# Tuning an antibody Fv against a bacterial GIY-YIG protein

The patch this antibody covered had three kinds of terrain: beta strands bearing aromatic side chains, a helical face rich in arginine and lysine, and a short C-terminal tail. It belonged to a bacterial GIY-YIG domain-containing protein. No assay was run, and every structure and every effect on binding described here was predicted by a model.

Target sequence: MVYFVYIIQSDKDGSYYIGYTSDLEERVERHNQGRSAFTRSKAPWKLIYQEFFSSKSEAMRRENERKRKKTRAYIDSLVRASRA

Starting Fv: VH: EVQLVESGGGLVQPGGSLRLSCAASGFTFSNFWMNWVRQAPGKGLEWVGEIGNEVNNYTTHYAESVKGRFTISRDDSKNSLYLQMNSLKTEDTAVYYCARLGVLRNVSPNENLNKAPWGQGTTVTVSS VL: DIVMTQTPLSLSVTPGQPASISCKSSQSLQIDPDLNVLNWVLQKPGQSPQRLIYEASYRDSGVPDRFSGSGSGTDFTLKISRVEAEDVGVYYCMQLLGLPTFGQGTKLEIK

A model of the two together, with the target as the first chain:
């Protein structure tokens, strides 16, 4: 089972949302279709960062780490480093 | 497997133009940022520029030494990366590589992310 | 631009002996406690560059375990525990935190 920690950015106001999922394409589509209350008002969203894990506990720990830091500078650094 | 193949190098006079191509295979080209890196004879590696993927609006960045003269583009439907070089100078003489310069270890499980492919290079000689 | 400084620029080693290459960056490459955006690249004679180490310490597939990367922040080291003839070439560190930049390169030769 593969798990993803991801960051999406609003095209509307540039804000970030950090999440975790086992199906990345489906989850990003869900955000853009307004099917998640936390992100609906700021659609459309673009996927700017992803990181995959084979362990659910590693993914959850990484998601919490990314959410705790929250700064735009930190997220910008991750996006530049991923250049995927 | 994962492969990048450059072409289009040659001999050109100062002030001239040349267009390099890079054909990609063995990975989902459209998902990745792509780079040009050059190496002048007997010298080290010098990053030339990059182009992002569609999600990043195909944003480009260039080394100061080439800004305004070189343009990077891509065609995801052809798995191809391009470098348009204008107003060439003798200092641009180098082997030019296209490359995927590497990423965080865990970016995508469906790609061979432990590969950071470089092409074989194509030689550009700018000489009168 | 982030400046990458390698030492030494040239290294001559007897086969079977260790080698060590230092790379220093003009600013920290550390995003997280376990994440430094630093790669090591080898260019063997007559060949294209190839990545050896990513994230400062992770070996690429197929890279022998005699190669190891270490360091964090601004100071990084590539070590070869026992140099072999096939290790000849130029080693570059490079950073991906900002616009990509390379160190000057370290030429490794066999004595």
């Amino acid at each position: 089972m593969v798990y993803f920690v991801y960051i999406i950015q609003s095209d509307k106001d540039g804000s970030y949302y950090i999440g975790y999922t086992s199906d990345l394409e489906e989850r990003v589509e869900r955000h853009n279709q307004g099917r998640s209350a936390f992100t609906r008002s700021k659609a459309p969203w673009k996927l700017i960062y992803q990181e995959f894990f084979s362990s659910k506990s590693e993914a959850m720990r990484r998601e919490n780490e990314r959410k705790r830091k929250k700064t735009r500078a930190y997220i910008d650094s991750l996006v530049r480093a991923s250049r995927a | 497997e994962v492969q990048l193949v450059e072409s289009g190098g040659g001999l050109v006079q100062p002030g001239g133009s040349l267009r390099l191509s890079c054909a990609a295979s063995g990975f989902t080209f459209s998902n990745f940022w792509m780079n040009w890196v050059r190496q002048a004879p007997g010298k080290g590696l010098e990053w030339v520029g990059e182009i992002g993927n569609e999600v990043n609006n195909y944003t480009t960045h260039y080394a100061e030494s080439v800004k305004g003269r070189f343009t990077i583009s891509r065609d995801d439907s052809k798995n191809s990366l391009y470098l348009q070089m204008n107003s060439l100078k003798t200092e641009d003489t180098a082997v030019y590589y296209c490359a995927r310069l590497g990423v965080l270890r865990n970016v995508s499980p469906n790609e061979n992310l432990n590969k950071a492919p470089w092409g074989q290079g194509t030689t550009v000689t700018v000489s009168s | 631009d982030i400046v990458m400084t390698q030492t030494p620029l040239s290294l001559s080693v007897t086969p079977g002996q260790p080698a060590s290459i230092s790379c220093k960056s003009s600013q920290s490459l550390q995003i997280d406690p376990d994440l430094n955006v630093l790669n090591w690249v080898l260019q063997k004679p007559g060949q294209s560059p190839q990545r050896l180490i990513y994230e400062a310490s992770y070996r690429d597939s197929g890279v022998p375990d005699r190669f190891s990367g270490s360091g964090s922040g601004t100071d990084f080291t590539l070590k070869i525990s026992r140099v072999e003839a096939e290790d000849v070439g130029v080693y570059y560190c490079m950073q991906l935190l900002g616009l990509p930049t390379f160190g000057q390169g370290t030429k490794l030769e066999i004595k």

Antibody residues are labelled heavy or light and numbered sequentially along each chain. At the start, the heavy CDR3 loop lay along the target's strands, light CDR1 presented two aspartates to the basic helical face, and both chains met the target's Arg83 in the tail. A script chose the mutations and applied each set to the baseline, the best design up to that point.

## 1. Heavy P109S/light D32E

Per the model, heavy P109S/light D32E probably impaired recognition of the target. Heavy Pro109 had rested against the target's Phe4 and Phe52. Light Asp32 had formed salt bridges with target Arg66 and Lys69 and a hydrogen bond to Tyr74, while sitting near the like-charged Glu65.

The variant could not be placed reliably on the target. Serine offers less nonpolar surface than proline, and glutamate carries its charge farther out than aspartate, so either mutation could have been responsible. The starting design remained the baseline.

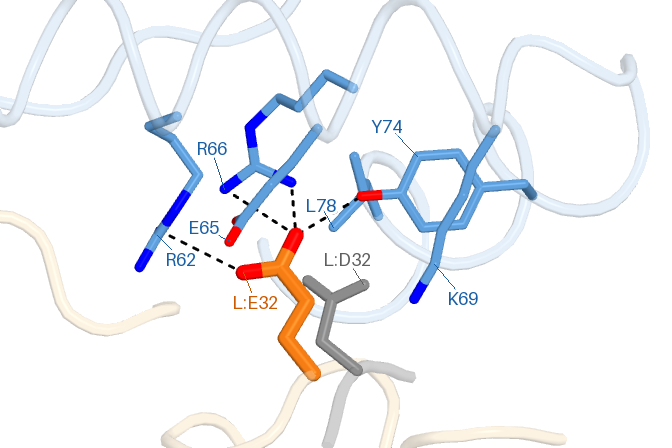
Light D32E near target Glu65, Arg66, Lys69 and Tyr74, with the old side chain in gray, the new one in orange and target residues in blue. The close-ups each come from a single predicted structure, whose polar contacts are dashed; the text goes by what most predictions agree on, which may be fewer bonds.

## 2. Heavy N56F/V107F

Given heavy N56F/V107F, the variant was expected to surpass the baseline in binding the target. In CDR2, heavy Asn56 had only grazed the target's Val79, whereas phenylalanine settled against both Ile48 and Val79. In CDR3, heavy Val107 had made a backbone hydrogen bond to target Gln50 and touched Ala84; its replacement leaned on Gln50 and Ser82.

Covering two aliphatic side chains with an aromatic ring was a plausible source of the gain, though neither mutation was tried alone. Both entered the baseline.

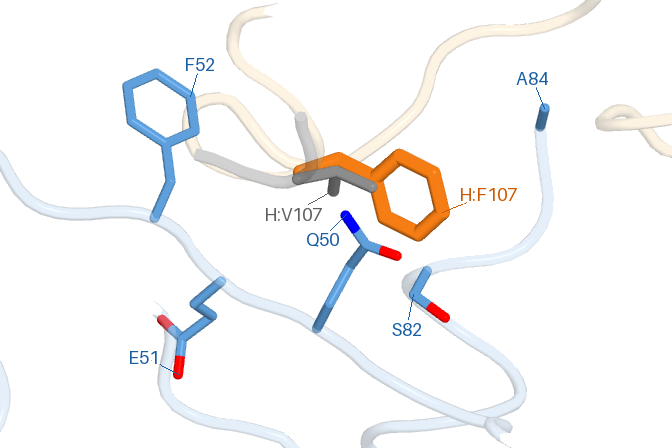
Heavy V107F beside target Gln50, Phe52, Ser82 and Ala84.

## 3. Light D34P/L96K

Next to the baseline, the light D34P/L96K variant was predicted to bind far worse. Light Asp34 had paired with the target's Arg62, and light Leu96, in CDR3, had brushed target Arg80 and Ala81.

No trustworthy arrangement of the new complex emerged. Proline removed a negative charge and restricted the backbone, while lysine brought a positive charge toward an already basic surface. Either might explain the loss, and both were dropped.

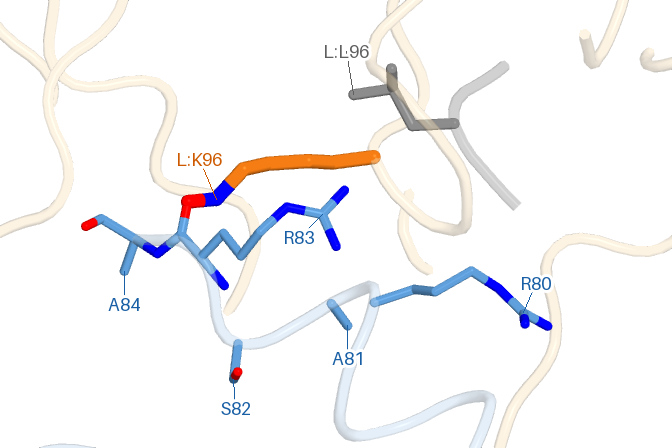
Light L96K alongside target residues Arg80 through Ala84.

## 4. Heavy L101I/P109Q

The model suggested that heavy L101I/P109Q severely impaired recognition. Of these two CDR3 residues, heavy Leu101 had made no consistent contact with the target, while heavy Pro109 had sat against its Phe4 and Phe52.

The variant's binding position was uncertain. A flexible, polar glutamine may have been a poor substitute for a compact ring, although the isoleucine could also have disturbed the loop from within. The baseline was unchanged.

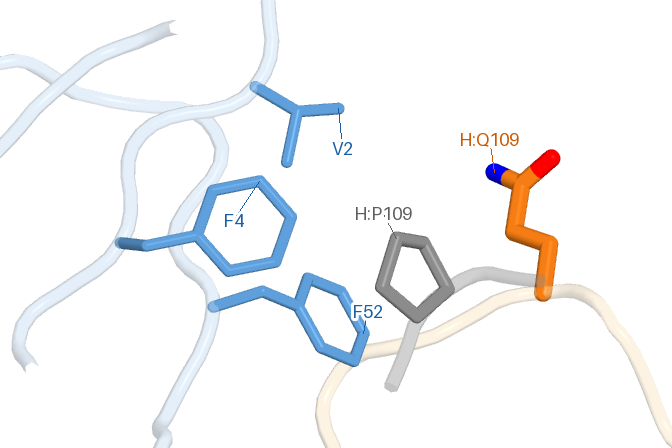
Heavy P109Q near target Val2, Phe4 and Phe52, with the variant superimposed on the earlier design's pose.

## 5. Heavy P109L

With heavy P109L alone, the variant was expected to fall far short of the baseline in binding. Proline's contacts with target Phe4 and Phe52 gave way to a complex too uncertain to interpret.

Leucine is also nonpolar, so hydrophobicity apparently was not enough on this baseline. Proline's shape, or its restraint on the backbone, may have helped position the loop. Proline stayed.

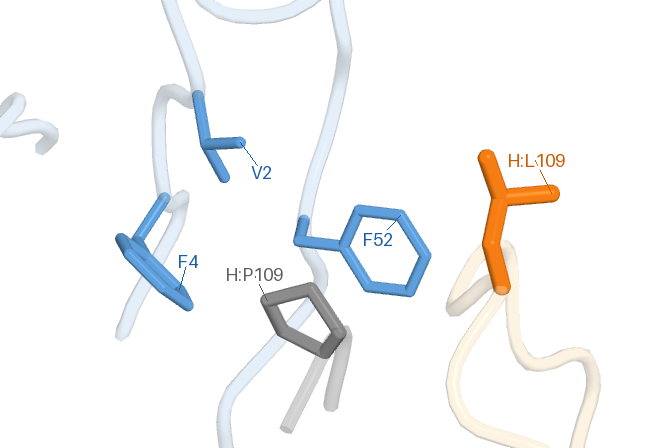
Heavy P109L overlaid on the earlier design's pose, beside target Val2, Phe4 and Phe52.

## 6. Light D32R

Compared with the baseline, the light D32R variant bound far worse in the model. The aspartate had bridged to the target's Arg66 and Lys69 and hydrogen-bonded to its Tyr74; with arginine, no dependable pose was found.

Charge reversal was the likely cause, since it put a long, positive side chain where a short, negative one had served two basic partners. The mutation was discarded.

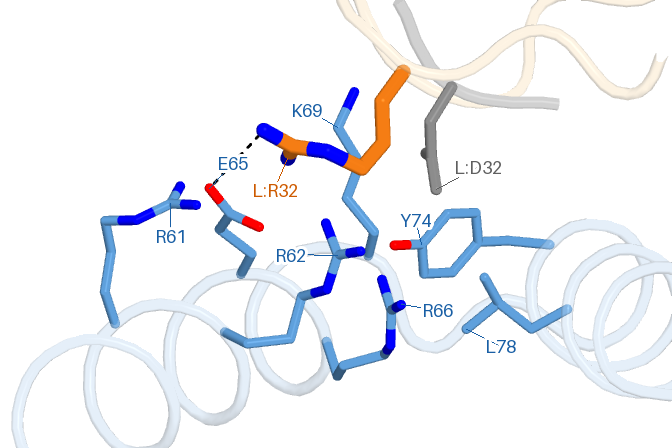
Light D32R among target Arg62, Glu65, Arg66, Lys69 and Tyr74.

## 7. Heavy P109R

According to the model, heavy P109R probably did great harm to recognition. A long, charged side chain replaced the proline that had nestled against target Phe4 and Phe52, and the new contacts could not be established.

As with leucine, losing the proline ring may have unsettled the way this baseline's CDR3 met the strands. Arginine was not adopted.

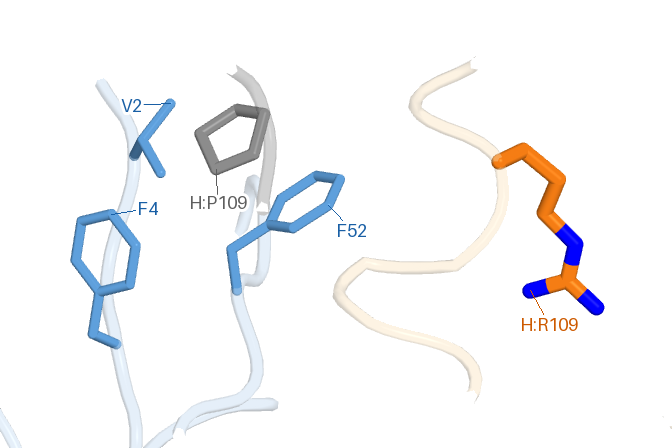
Heavy P109R near target Val2, Phe4 and Phe52, with the variant laid over the earlier design's pose.

## 8. Heavy N106Y

Given heavy N106Y, the variant was expected to trail the baseline in binding. Heavy Asn106, in CDR3, had shared a backbone-to-backbone hydrogen bond with the target's Phe52. Tyrosine lost that bond and lay against target Tyr49 instead. Elsewhere, heavy Trp33 gained a main-chain hydrogen bond with target Arg83.

The new contacts seemingly did not repay the loss of the bond to the strand, a reminder that changing a side chain can cost a backbone interaction. The baseline held.

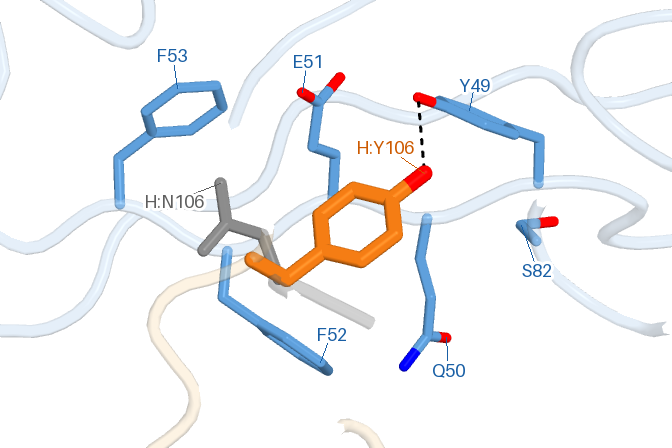
Heavy N106Y beside target Tyr49 through Phe53 and Ser82.

## 9. Light L35Y

Against the baseline, the light L35Y variant was predicted to bind much more weakly. Light Leu35, in CDR1, had made only glancing contact with the target's Leu78, and the tyrosine variant had no well-defined position on the target.

So slight a contact did not explain so large a loss, though the bigger ring may have crowded the loop. Leucine was retained.

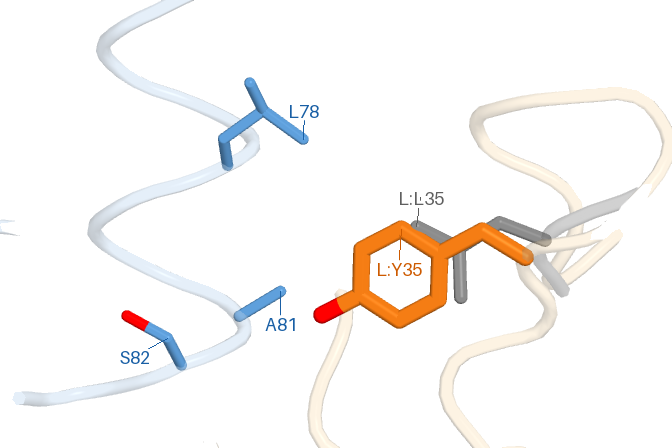
Light L35Y near target Leu78, Ala81 and Ser82.

## 10. Heavy N106G/F107S

Per the model, heavy N106G/F107S probably weakened recognition sharply. Heavy Asn106 had supplied the backbone bond to target Phe52, and heavy Phe107 had covered target Gln50 and Ser82. The model could not settle on a complex for the variant.

Glycine loosens a backbone, and serine offers little of phenylalanine's packing surface, so the loop may have lost both order and fit. Neither mutation was kept.

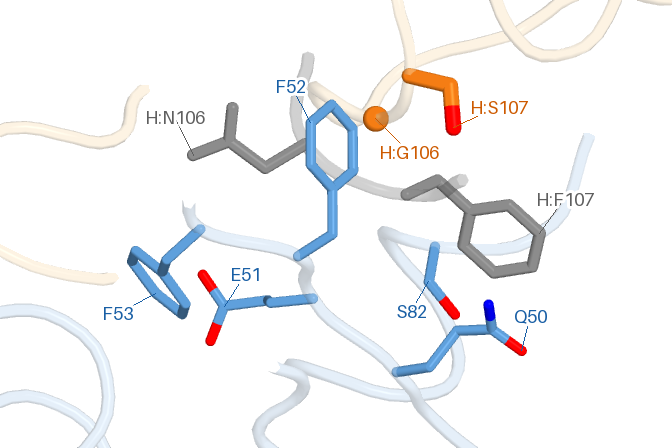
Heavy N106G/F107S superimposed on the earlier design's pose, with target Gln50 through Phe53 and Ser82.

## 11. Heavy G52R/light G98S

With heavy G52R/light G98S, the variant was expected to surpass the baseline in binding by a wide margin. Light Gly98, in CDR3, had skimmed the target's Arg80, and serine now made a backbone hydrogen bond to it. Heavy Gly52, in CDR2, had lacked a stable target contact, and arginine landed near that same Arg80, a pairing that would ordinarily repel.

Heavy CDR1 also engaged more fully: its Asn31 gained a backbone hydrogen bond to target Arg83, its Phe32 rested on that arginine, and its Trp33 reached target Val79. This broader fit may have outweighed the repulsion, but the credit could not be divided between the mutations. The pair became part of the baseline.

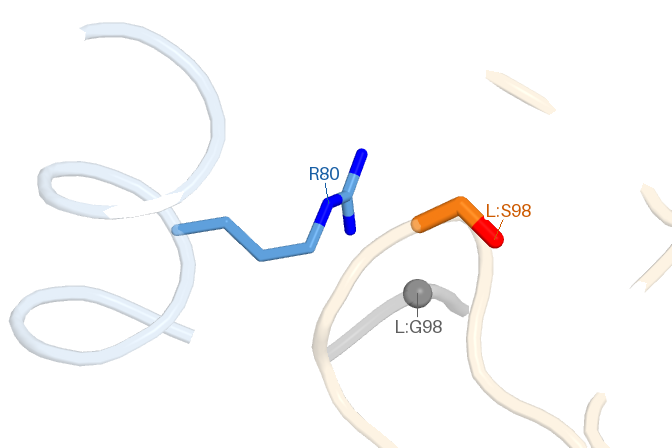
Light G98S next to target Arg80.

## 12. Heavy P109L

Next to the updated baseline, the heavy P109L variant was predicted to bind about equally well. Proline had still contacted target Phe4 and Phe52, while leucine only just reached Phe52.

The same mutation had been very costly in variant 5. Perhaps the interface now had enough support elsewhere to depend less on this proline. With no gain on offer, the baseline kept heavy Pro109.

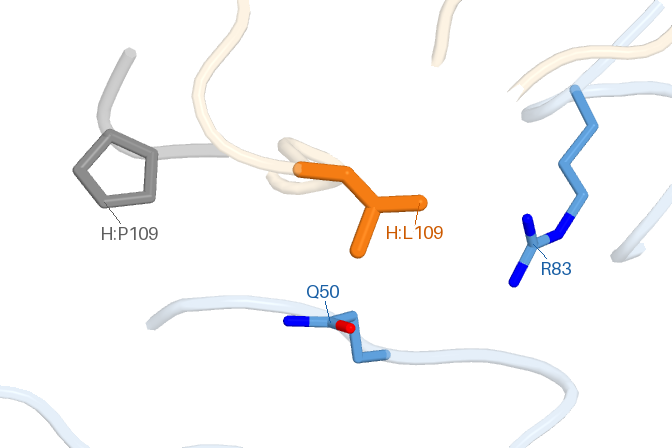
Heavy P109L with target Gln50 and Arg83, the old binder superimposed on the new pose.

## 13. Light V37I

In the model, light V37I probably left recognition intact. Light Val37, in CDR1, had lightly touched the target's Ala81, and isoleucine, larger by one carbon, made fuller contact.

There appeared to be room for the extra bulk but little reward for it. Valine remained in the baseline.

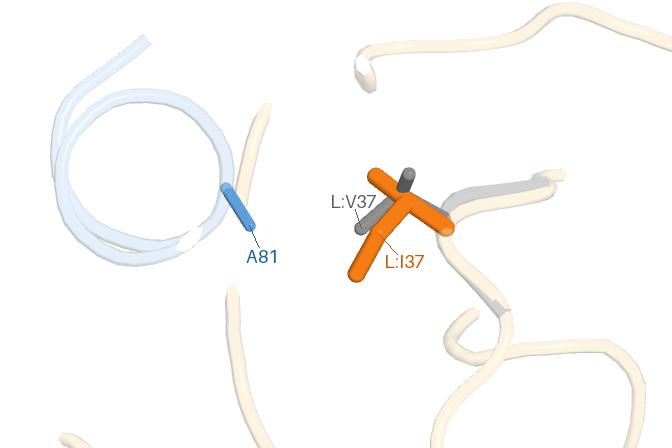
Light V37I next to target Ala81.

## 14. Heavy W33I/N106W

Given heavy W33I/N106W, binding was expected to fall far below the baseline's. Heavy Trp33 had spread across target Val79, Arg80, Arg83 and Ala84. Isoleucine preserved the backbone bond with Arg83 but packed against that residue alone. Heavy Trp106 also kept its backbone bond, to target Phe52, while its packing moved from Phe52 to Glu51 and Arg62.

Losing the broad ring over the target's helix end and tail was a plausible cause, though the new tryptophan may have contributed. Both mutations were set aside.

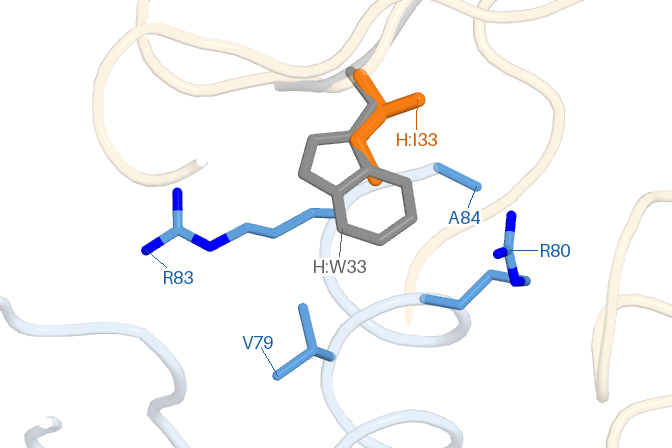
Heavy W33I against target Val79, Arg80, Arg83 and Ala84.

## 15. Heavy N106R

Relative to the baseline, the heavy N106R variant was predicted to bind better. Arginine retained asparagine's packing and backbone bond with target Phe52, added another hydrogen bond to that residue's backbone, and extended over Glu51 and Phe53. Its long stem and hydrogen-donating tip seemed well suited to lying along a strand.

Contacts near the tail shifted too. Heavy Glu50 switched its salt bridge from target Arg80 to Arg83, heavy Phe32 and Phe107 picked up target Ala84, and heavy Asn31 and Phe32 let go of Arg83. The mutation was carried forward.

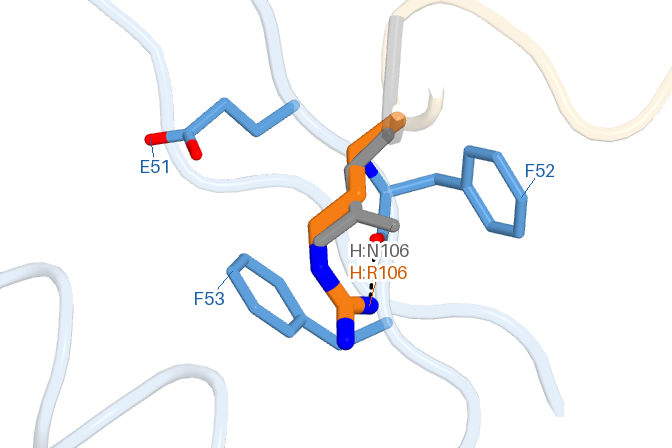
Heavy N106R along target Glu51, Phe52 and Phe53.

## 16. Heavy R105K/R106F

Per the model, heavy R105K/R106F probably impaired recognition. Heavy Arg105 had grazed target Phe52, and lysine made no lasting contact. Heavy Phe106 kept only the backbone bond with Phe52, giving up arginine's extra hydrogen bond and its packing along the strand. Most of the preceding shifts near the tail reversed.

The lost contacts pointed toward heavy position 106, although the paired change left that unproven. The baseline stood.

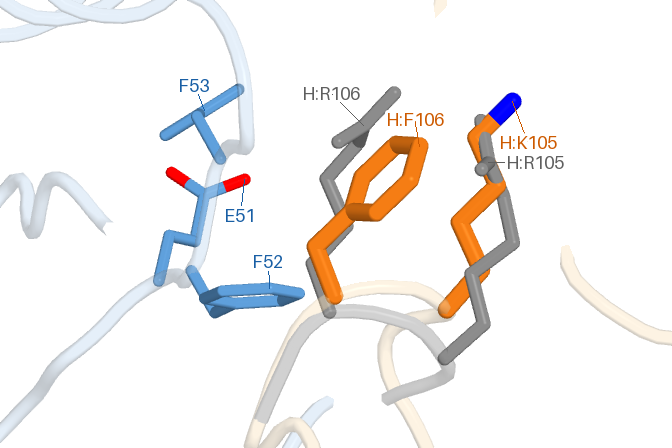
Heavy R105K/R106F beside target Glu51, Phe52 and Phe53.

## What this target wanted from a binder

The best design was variant 15, carrying heavy G52R/N56F/N106R/V107F and light G98S. It was predicted to bind far better than the starting Fv, and its interface was modelled with confidence.

Final Fv: VH: EVQLVESGGGLVQPGGSLRLSCAASGFTFSNFWMNWVRQAPGKGLEWVGEIRNEVFNYTTHYAESVKGRFTISRDDSKNSLYLQMNSLKTEDTAVYYCARLGVLRRFSPNENLNKAPWGQGTTVTVSS VL: DIVMTQTPLSLSVTPGQPASISCKSSQSLQIDPDLNVLNWVLQKPGQSPQRLIYEASYRDSGVPDRFSGSGSGTDFTLKISRVEAEDVGVYYCMQLLSLPTFGQGTKLEIK

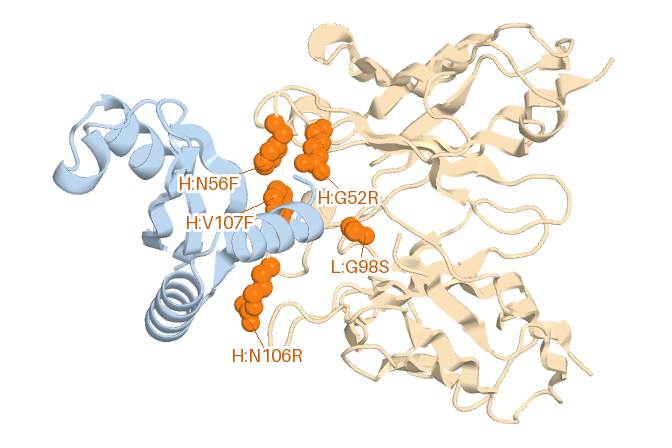
The whole final complex, with the target in pale blue, the binder in pale orange and the side chains that differ from the start as orange spheres.

Along the strands, the predictions favored a heavy CDR3 that kept its backbone bond to target Phe52, with arginine at heavy 106 adding packing and hydrogen bonding. Tyrosine there fared worse than asparagine, and tryptophan, phenylalanine and glycine each appeared in a losing pair. Phenylalanines at heavy 56 and 107 were favored together, the first covering target Ile48 and Val79 and the second Gln50 and Ala84. Proline was the safest residue at heavy 109, with leucine tolerated only on a later baseline.

On the basic helical face, the predictions favored short acidic side chains at light 32 and 34, facing target Arg66, Lys69 and Arg62. Leucine was preferred to tyrosine at light 35, while either valine or isoleucine served at light 37.

Around the tail, the favored design kept a broad aromatic at heavy 33 and an acid at heavy 50 for target Arg83, along with heavy Arg52 and light Ser98, which were only tried as a pair. The predictions argued against shrinking the interface's aromatic residues, disturbing the backbone bond to the strand, or reversing the charge that light Asp32 offered to the helical face.